User: The target is a paired amphipathic helix protein from Trifolieae, possibly just one domain of it.

Target sequence: MKRIYADRPVIDHAYVSEYMHKLKDRFLNAPHVFPSFINIVSSYLHGEKSFDVVIREVGLLFEGNGDDLIDELNNWFSS

Starting antibody Fv, numbered sequentially along each chain: VH: EVQLVESGGGLVQPKGSLKLSCAASGFTLSRRYMNWVRQAPGKGLEWVARISSIYVDYVTYYADSVKDRFTISRDDSQSMLYLQMNNLKTEDTAMYYCVRTTPPYWGQGTSVTVSS VL: DIQMTQSPASLSASVGETVTITCRASGNINSFVAWFQQKQGKSPQLLVYNTNKLGDGVPSRFSGSGSGTQYSLKINSLQPEDFGSYYCQHSSLSSFTFGGGTKLEIK

Backbone model:
């Protein structure tokens, strides 16, 4: 998949692993959330969707139960 | 430190109107789903209304008991959440709480009494 | 709409006892369940979120469990400060529903 958007932040393994752990723990009783999140983020990493679209789709997926996790994504990409 | 401070409660007659305010500090209000929850004297907790964050375009949701009478709104530049209550009924008498969904945080409440 | 049926409505117990409060959902829920404590004249405080995760600063004598439609809050070795009201809560996009509450009183 070709990169469509320039200036994406460098994602290191430790950050991704820690974030994924927090996400799984948060939505332990909503098991569809983790696979759906992976699909949405994959679209961003492959340059298929803009960051704004990804954030909105993640926001809808989390249904108000992960605003802090969305903030973390937004702040990381905004810096 | 996170704070949510409700105000604007009071005594009002049936069919009257009242606007509640919630001043938020210690977090960025625009990035949070926010709720109003009420508790009638001696009763349990009842969700009233919810407004989503900037991430999902501030969509609003209402309990059936208040739909078409109450309006939730926000002014993120002033860090304020509001509940406009119209056509009030005696069953709307309650303590009203401003509530952040995630992480959960509750204000101290403001009291509304609807009585003739 | 999902409804949360909480039991018992009231409970008397002595300091040092272990108690369990139960909440049943009216249908399959795919969102997390939370438990709140409310002291007389105060606003509710978070105890447990996501079924079994303790809130910050919450003593380990509190624990949550459950799956499907059945969820529980367990309080081991009751302390004097544990008396008050307890509520379960379920949250989804369009559902922010509370159980009817349990008043926990000293025996």
């Amino acid at each position: 998949m070709k990169r469509i958007y320039a200036d994406r932040p460098v994602i290191d393994h430790a950050y991704v692993s820690e974030y994924m752990h927090k996400l799984k723990d948060r939505f332990l009783n909503a098991p569809h959330v983790f696979p759906s999140f992976i699909n949405i983020v994959s679209s961003y990493l492959h340059g298929e969707k803009s960051f704004d679209v990804v954030i909105r789709e993640v926001g809808l997926l989390f249904e108000g139960n992960g605003d802090d996790l969305i903030d973390e994504l937004n702040n990381w990409f905004s810096s | 430190e996170v704070q949510l401070v409700e105000s604007g409660g009071g005594l009002v007659q049936p069919k009257g109107s009242l606007k509640l305010s919630c001043a938020a500090s210690g977090f960025t209000l625009s990035r949070r789903y926010m709720n109003w929850v009420r508790q009638a004297p001696g009763k349990g907790l009842e969700w009233v209304a919810r407004i989503s964050s900037i991430y999902v375009d501030y969509v609003t949701y209402y309990a059936d008991s208040v739909k078409d009478r109450f309006t939730i709104s926000r002014d993120d530049s002033q860090s304020m959440l509001y509940l406009q209550m119209n056509n009030l009924k005696t069953e709307d008498t309650a303590m009203y709480y401003c509530v952040r969904t995630t992480p959960p945080y509750w204000g101290q409440g403001t009291s509304v009494t609807v009585s003739s | 709409d999902i409804q949360m049926t909480q039991s018992p409505a009231s409970l008397s117990a002595s300091v040092g006892e272990t108690v369990t409060i139960t909440c049943r959902a009216s249908g399959n829920i795919n969102s997390f369940v939370a438990w709140f404590q409310q002291k007389q004249g105060k606003s509710p405080q978070l105890l447990v979120y996501n079924t079994n995760k303790l809130g910050d600063g919450v003593p380990s004598r509190f624990s949550g469990s459950g799956s499907g439609t059945q969820y529980s809050l367990k309080i081991n070795s009751l302390q004097p400060e544990d008396f008050g009201s307890y509520y379960c809560q379920h949250s989804s996009l369009s559902s922010f529903t509370f159980g009817g509450g349990t008043k926990l009183e000293i025996k």

Reply: All structures and binding outcomes here are computed with a model rather than measured.

User: VH Arg32 touches target Asp67 and salt-bridges Asp71, while VH Thr101 grazes Gly64 and Asn65. How do arginine 32 to lysine and threonine 101 to aspartate together stack up against the starting template?

Reply: Behind it in predicted binding. No reliable pose emerges, so neither mutation can be singled out.

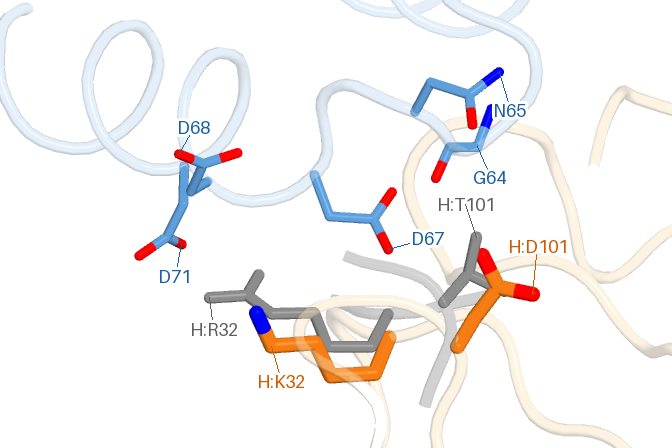
VH arginine 32 to lysine and threonine 101 to aspartate near target Asp67, Asp71 and Asn65, with old side chains gray, new ones orange and target residues blue. Dashes in these pictures mark polar contacts in a single prediction; the text goes by what most predictions agree on, which may be fewer bonds.

User: VH Tyr33 contacts target Glu63, Gly64 and Asp67, and VH Asp57 pairs with Arg56. What is your verdict on tyrosine 33 to glutamate plus aspartate 57 to tyrosine?

Reply: A predicted hindrance, with no trustworthy pose. Adding an acid near acids and removing a salt bridge could both contribute.

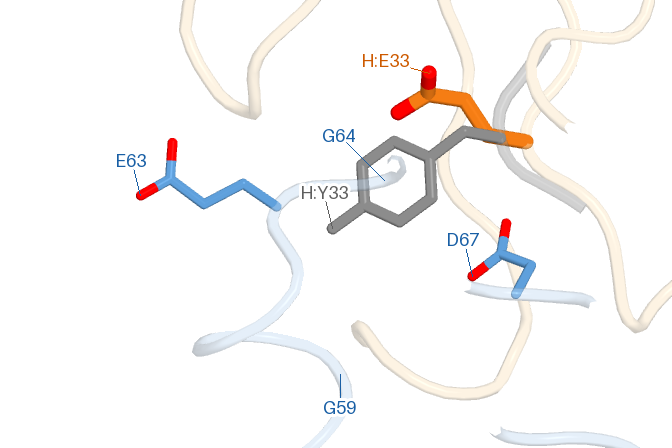
VH tyrosine 33 to glutamate near target Glu63, Gly64 and Asp67.

User: VH Arg31 touches target Asp71 and hydrogen-bonds Asn75. Would arginine 31 to tyrosine change binding?

Reply: Essentially no, by prediction, so the template stays. Tyrosine keeps the Asp71 contact, and the lost hydrogen bond seems dispensable.

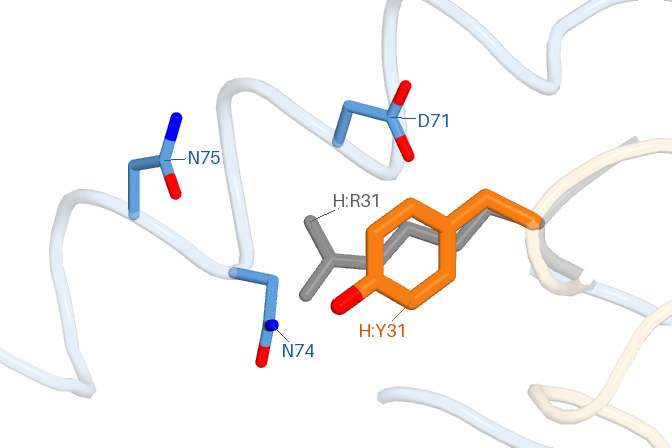
VH arginine 31 to tyrosine beside target Asp71, Asn74 and Asn75.

User: VH Tyr55 lies against target Ile55, Ile70 and Asn74 and hydrogen-bonds Asp71. VL Ser31 brushes Asn29 and Glu63. How do tyrosine 55 to leucine and serine 31 to threonine compare?

Reply: Roughly level in the model, so neither is kept. VH Leu55 touches target Ile70, Asp71 and Asn74, and VL Thr31 meets Asn29. Hydrophobic packing may suffice at VH 55.

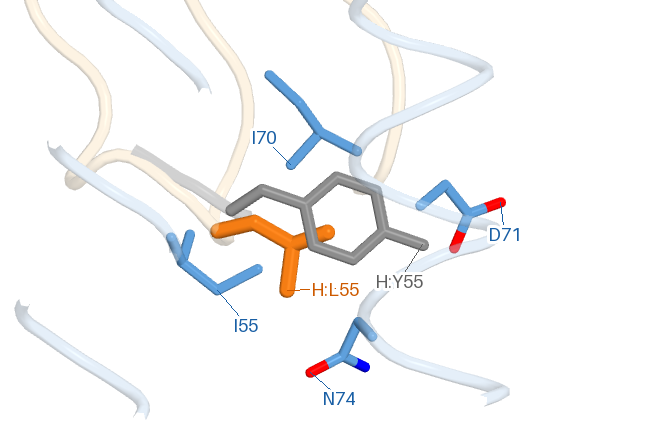
VH tyrosine 55 to leucine near target Ile55, Ile70 and Asn74, with the old binder overlaid on the new pose.

User: VL Asn50 hydrogen-bonds the backbone of target Asp25 and Arg26, while VL Asn52 has no steady contact. Do asparagine 50 to lysine and asparagine 52 to lysine help or hinder?

Reply: They are predicted to hinder, and the pose becomes uncertain. Added positive charge near target Arg26 may be responsible.

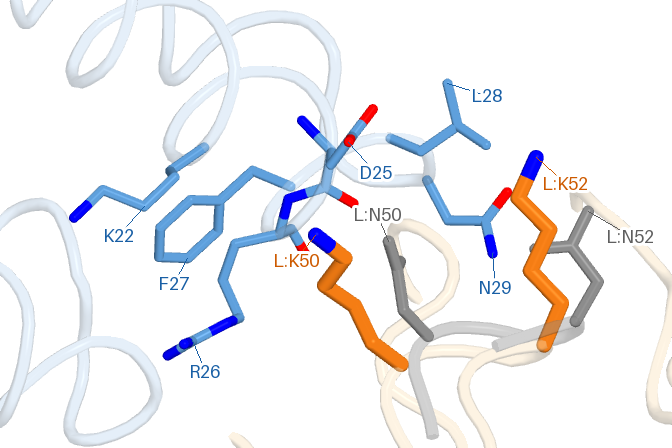
VL asparagines 50 and 52 to lysine, overlaid on the earlier pose near target Asp25, Arg26 and Asn29.

User: Would VH arginine 32 to tyrosine, at target Asp67 and Asp71, change binding alongside VL serine 31 to glycine, near Asn29?

Reply: Yes, predicted binding strengthens, making this the template. VH Tyr32 contacts target Asp67, Asp68 and Asp71, hydrogen-bonding the last, and VH Arg31 takes over the salt bridge. VL Gly31 only skims Asn29, so the broader tyrosine contact is the likelier cause.

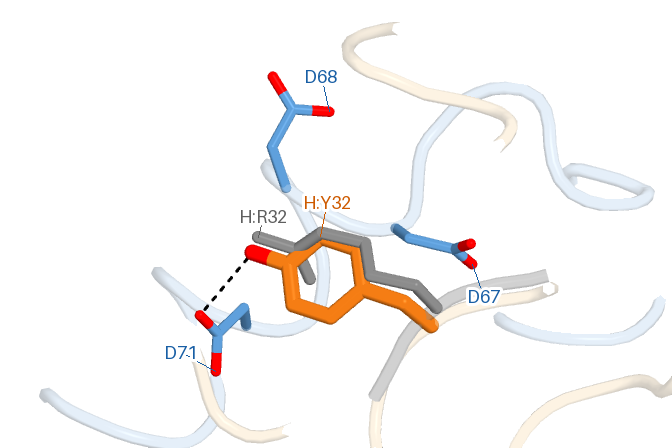
VH arginine 32 to tyrosine against target Asp67, Asp68 and Asp71.

User: Besides VL Gly31 near target Asn29, VL Leu93 touches Glu63 and makes a backbone hydrogen bond there. How do glycine 31 to aspartate and leucine 93 to proline fare?

Reply: About level in predicted binding, so the template stands. VL Asp31 gains a hydrogen bond to target Asn29 while VL Pro93 loses the one to Glu63, perhaps an even trade.

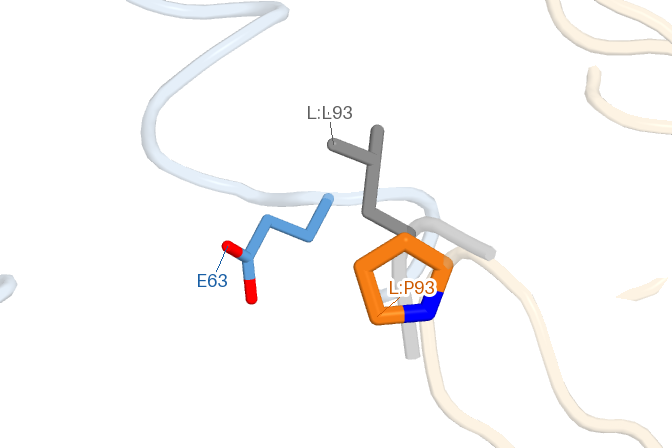
VL leucine 93 to proline beside target Glu63.

User: VH Arg31 engages target Asp71 and Asn75, and VH Tyr55 meets Ile55, Ile70 and Asn74. VL Ser91 and Leu93 make backbone hydrogen bonds with Asn65 and Glu63. What is your verdict on combining arginine 31 to asparagine, tyrosine 55 to asparagine, serine 91 to tyrosine and leucine 93 to phenylalanine?

Reply: A hindrance, as modelled. VH Asn31 hydrogen-bonds target Asp71 and Asn74 without a salt bridge, VH Asn55 touches only Ile55, and the VL aromatics pack without those backbone bonds. Any of these losses could matter.

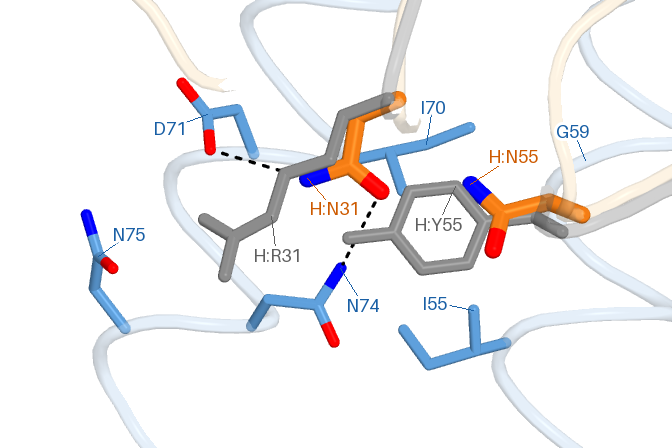
VH tyrosine 55 and arginine 31 to asparagine near target Ile55, Ile70, Asp71 and Asn74.

User: VL Phe32 rests on target Phe27, Ala30 and Asn65. Would phenylalanine 32 to tryptophan make a difference?

Reply: Yes, binding is predicted to be stronger, and this becomes the template. Tryptophan keeps those contacts and reaches target Glu63, probably covering the patch more fully. VL Gly66 also gains a backbone hydrogen bond with Asn29.

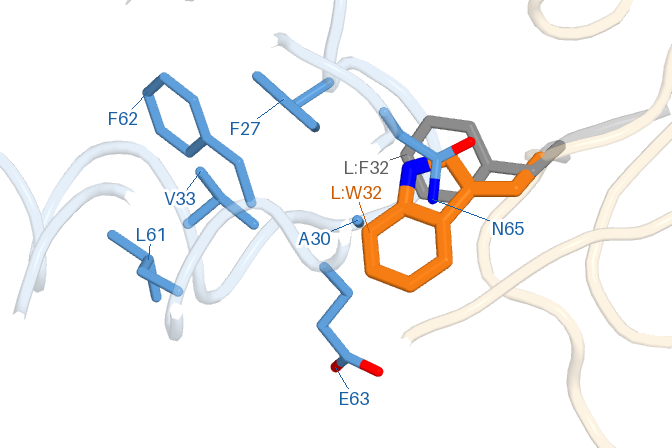
VL phenylalanine 32 to tryptophan among target Phe27, Ala30, Glu63 and Asn65.

User: VH Tyr32 spans target Asp67, Asp68 and Asp71. How does tyrosine 32 to arginine stack up?

Reply: Behind the template in the prediction. Arginine regains its salt bridge, but both it and VH Pro103 lack contact with target Asp68. This lone reversal suggests that coverage matters more here than opposite charge.

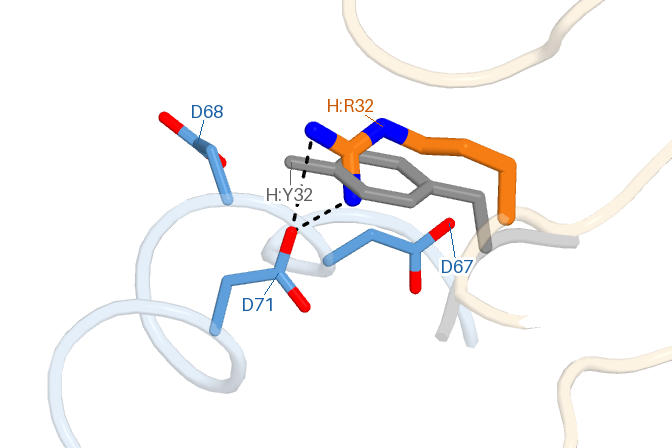
VH tyrosine 32 to arginine beside target Asp67, Asp68 and Asp71.

User: VL Asn50 touches target Arg26 and hydrogen-bonds its backbone. Is asparagine 50 to aspartate a help or a hindrance?

Reply: Neither, the model says, so asparagine stays. A salt bridge to target Arg26 replaces the backbone bond, and VH Thr102 swaps its hydrogen bond from Gly64 to Arg26. The exchanges may cancel.

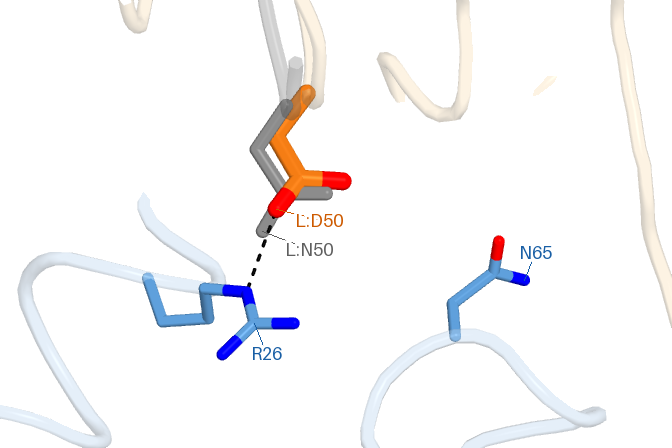
VL asparagine 50 to aspartate near target Arg26 and Asn65.

User: Would VH tyrosine 32 to arginine, at those target aspartates, alter binding when paired with VH aspartate 57 to leucine, at the Arg56 salt bridge?

Reply: Yes, predicted binding weakens. Contact with target Asp68 disappears again, and VH Leu57 merely touches Arg56. Since the arginine mutation is unfavorable alone, leucine's share is unclear.

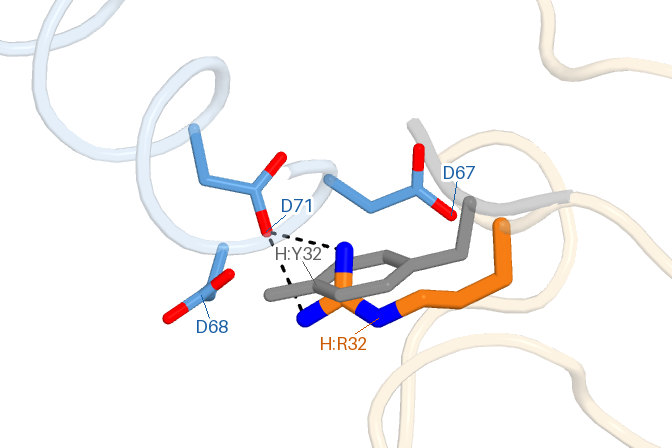
VH tyrosine 32 to arginine near target Asp67, Asp68 and Asp71.

User: VH Tyr33 touches target Gly64 and makes a backbone hydrogen bond with Asp67. VH Ser52 has no lasting contact. How do tyrosine 33 to tryptophan and serine 52 to threonine compare?

Reply: Ahead in predicted binding, and both enter the template. VH Trp33 keeps the bond and adds packing on target Glu63 and Asp67. That may explain it, though VH Thr52, still without steady contact, could act indirectly.

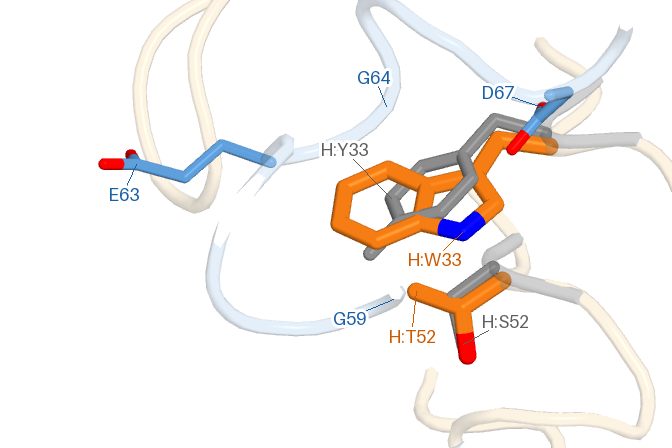
VH tyrosine 33 to tryptophan and serine 52 to threonine near target Glu63, Gly64 and Asp67.

User: VH Pro103 sits against target Asp68. What is your verdict on proline 103 to serine?

Reply: A predicted hindrance. Serine loses that contact, and VH Thr102 trades packing on target Asn65 for bonds to Asp67. Proline's rigid ring probably holds the loop in place.

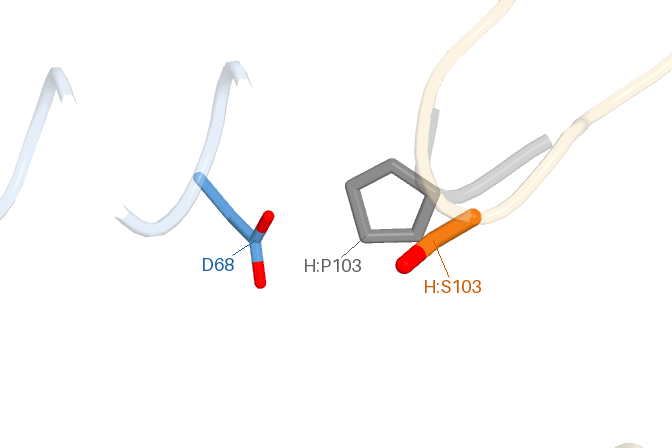
VH proline 103 to serine near target Asp68.

User: VH Trp33 covers target Glu63, Gly64 and Asp67, and VH Pro103 meets Asp68. Would tryptophan 33 to isoleucine with proline 103 to leucine change binding?

Reply: Yes, it is predicted to be far weaker. VH Ile33 retains only the backbone bond, VH Leu103 scarcely reaches target Arg26 and Asp68, and VL loses hydrogen bonds to Asn29 and Glu63. Losing both rings may unsettle the wider interface.

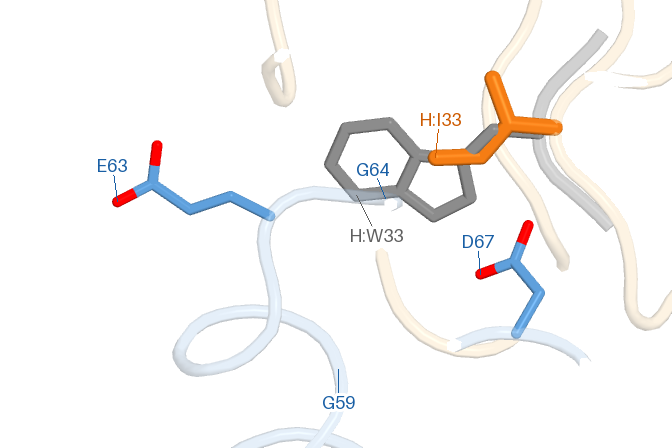
VH tryptophan 33 to isoleucine near target Glu63, Gly64 and Asp67.

User: With VH Trp33 on that same loop, VH Tyr55 meets target Ile55, Ile70 and Asn74, VL Lys53 pairs with Asp25, and VL Leu93 holds Glu63. How does a variant combining tryptophan 33 to tyrosine, tyrosine 55 to phenylalanine, lysine 53 to arginine and leucine 93 to alanine stack up?

Reply: Ahead by prediction, so it becomes the template. VH Tyr33 gives up packing on target Asp67, while VH Phe55 keeps its packing without hydrogen-bonding Asn74. VL Arg53 preserves the salt bridge despite lying near Arg26. VL Ala93 adds a backbone-to-backbone bond with Glu63, perhaps by fitting closer, but no mutation can be credited alone.

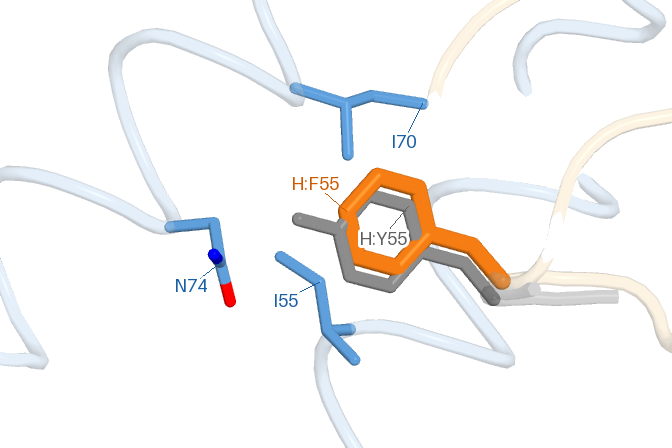
VH tyrosine 55 to phenylalanine against target Ile55, Ile70 and Asn74.

User: VH Thr102 hydrogen-bonds the backbone of target Gly64 and touches Asn65. Does threonine 102 to leucine help or hinder?

Reply: It hinders predicted binding. Leucine touches target Arg26 and Asn65 but has no hydroxyl for the Gly64 bond, the likely cost.

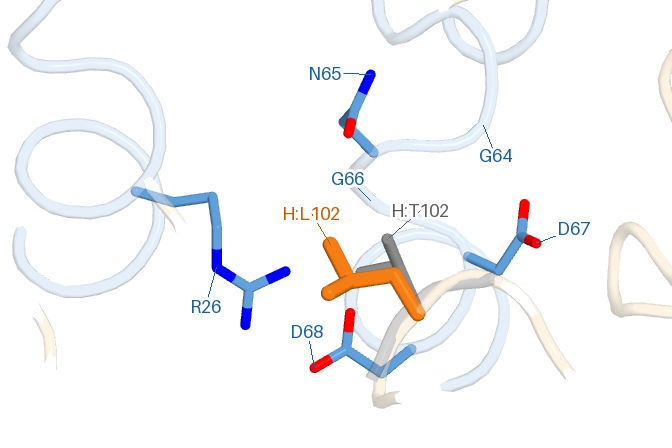
VH threonine 102 to leucine near target Arg26, Gly64 and Asn65.

User: Which design comes out best, and what does this target want?

Reply: The last template, predicted to bind far better than the start, with a confidently modelled interface. It carries VH Tyr32, Thr52 and Phe55, and VL Gly31, Trp32, Arg53 and Ala93.

Final sequence: VH: EVQLVESGGGLVQPKGSLKLSCAASGFTLSRYYMNWVRQAPGKGLEWVARITSIFVDYVTYYADSVKDRFTISRDDSQSMLYLQMNNLKTEDTAMYYCVRTTPPYWGQGTSVTVSS VL: DIQMTQSPASLSASVGETVTITCRASGNINGWVAWFQQKQGKSPQLLVYNTNRLGDGVPSRFSGSGSGTQYSLKINSLQPEDFGSYYCQHSSASSFTFGGGTKLEIK

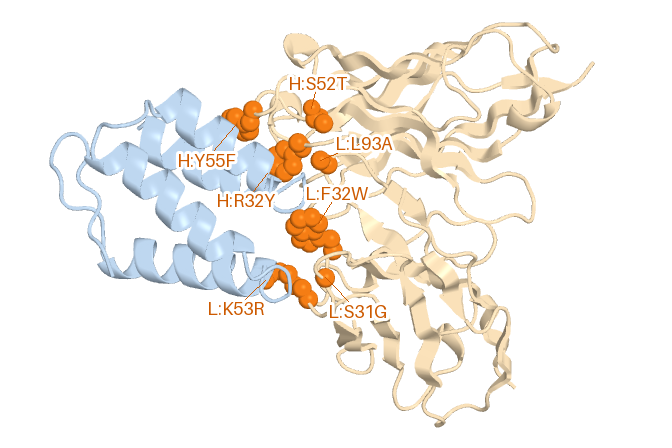
The final complex, with the target pale blue, the binder pale orange and side chains differing from the start as orange spheres.

The predictions favor aromatic coverage: tyrosine at VH 32 across target Asp67, Asp68 and Asp71, tryptophan at VL 32 by Phe27 and Asn65, and tyrosine or tryptophan at VH 33 over Glu63 and Gly64. They also favor VH Thr102 for its bond to Gly64 and VH Pro103 against Asp68.

Less certainly, because mutations come in groups, they favor a hydrophobic VH 55 against target Ile55 and Ile70, and a small VL 93 bonding with Glu63. Salt bridges from VH Arg31, VH Asp57 and VL Arg53 to target Asp71, Arg56 and Asp25 remain, though the first appears replaceable.

They disfavor arginine at VH 32, leucine at VH 102 and replacing VH Pro103, and probably also nonaromatic residues at VH 33 and lysines near target Arg26. An extra salt bridge alone does not promise better predicted binding.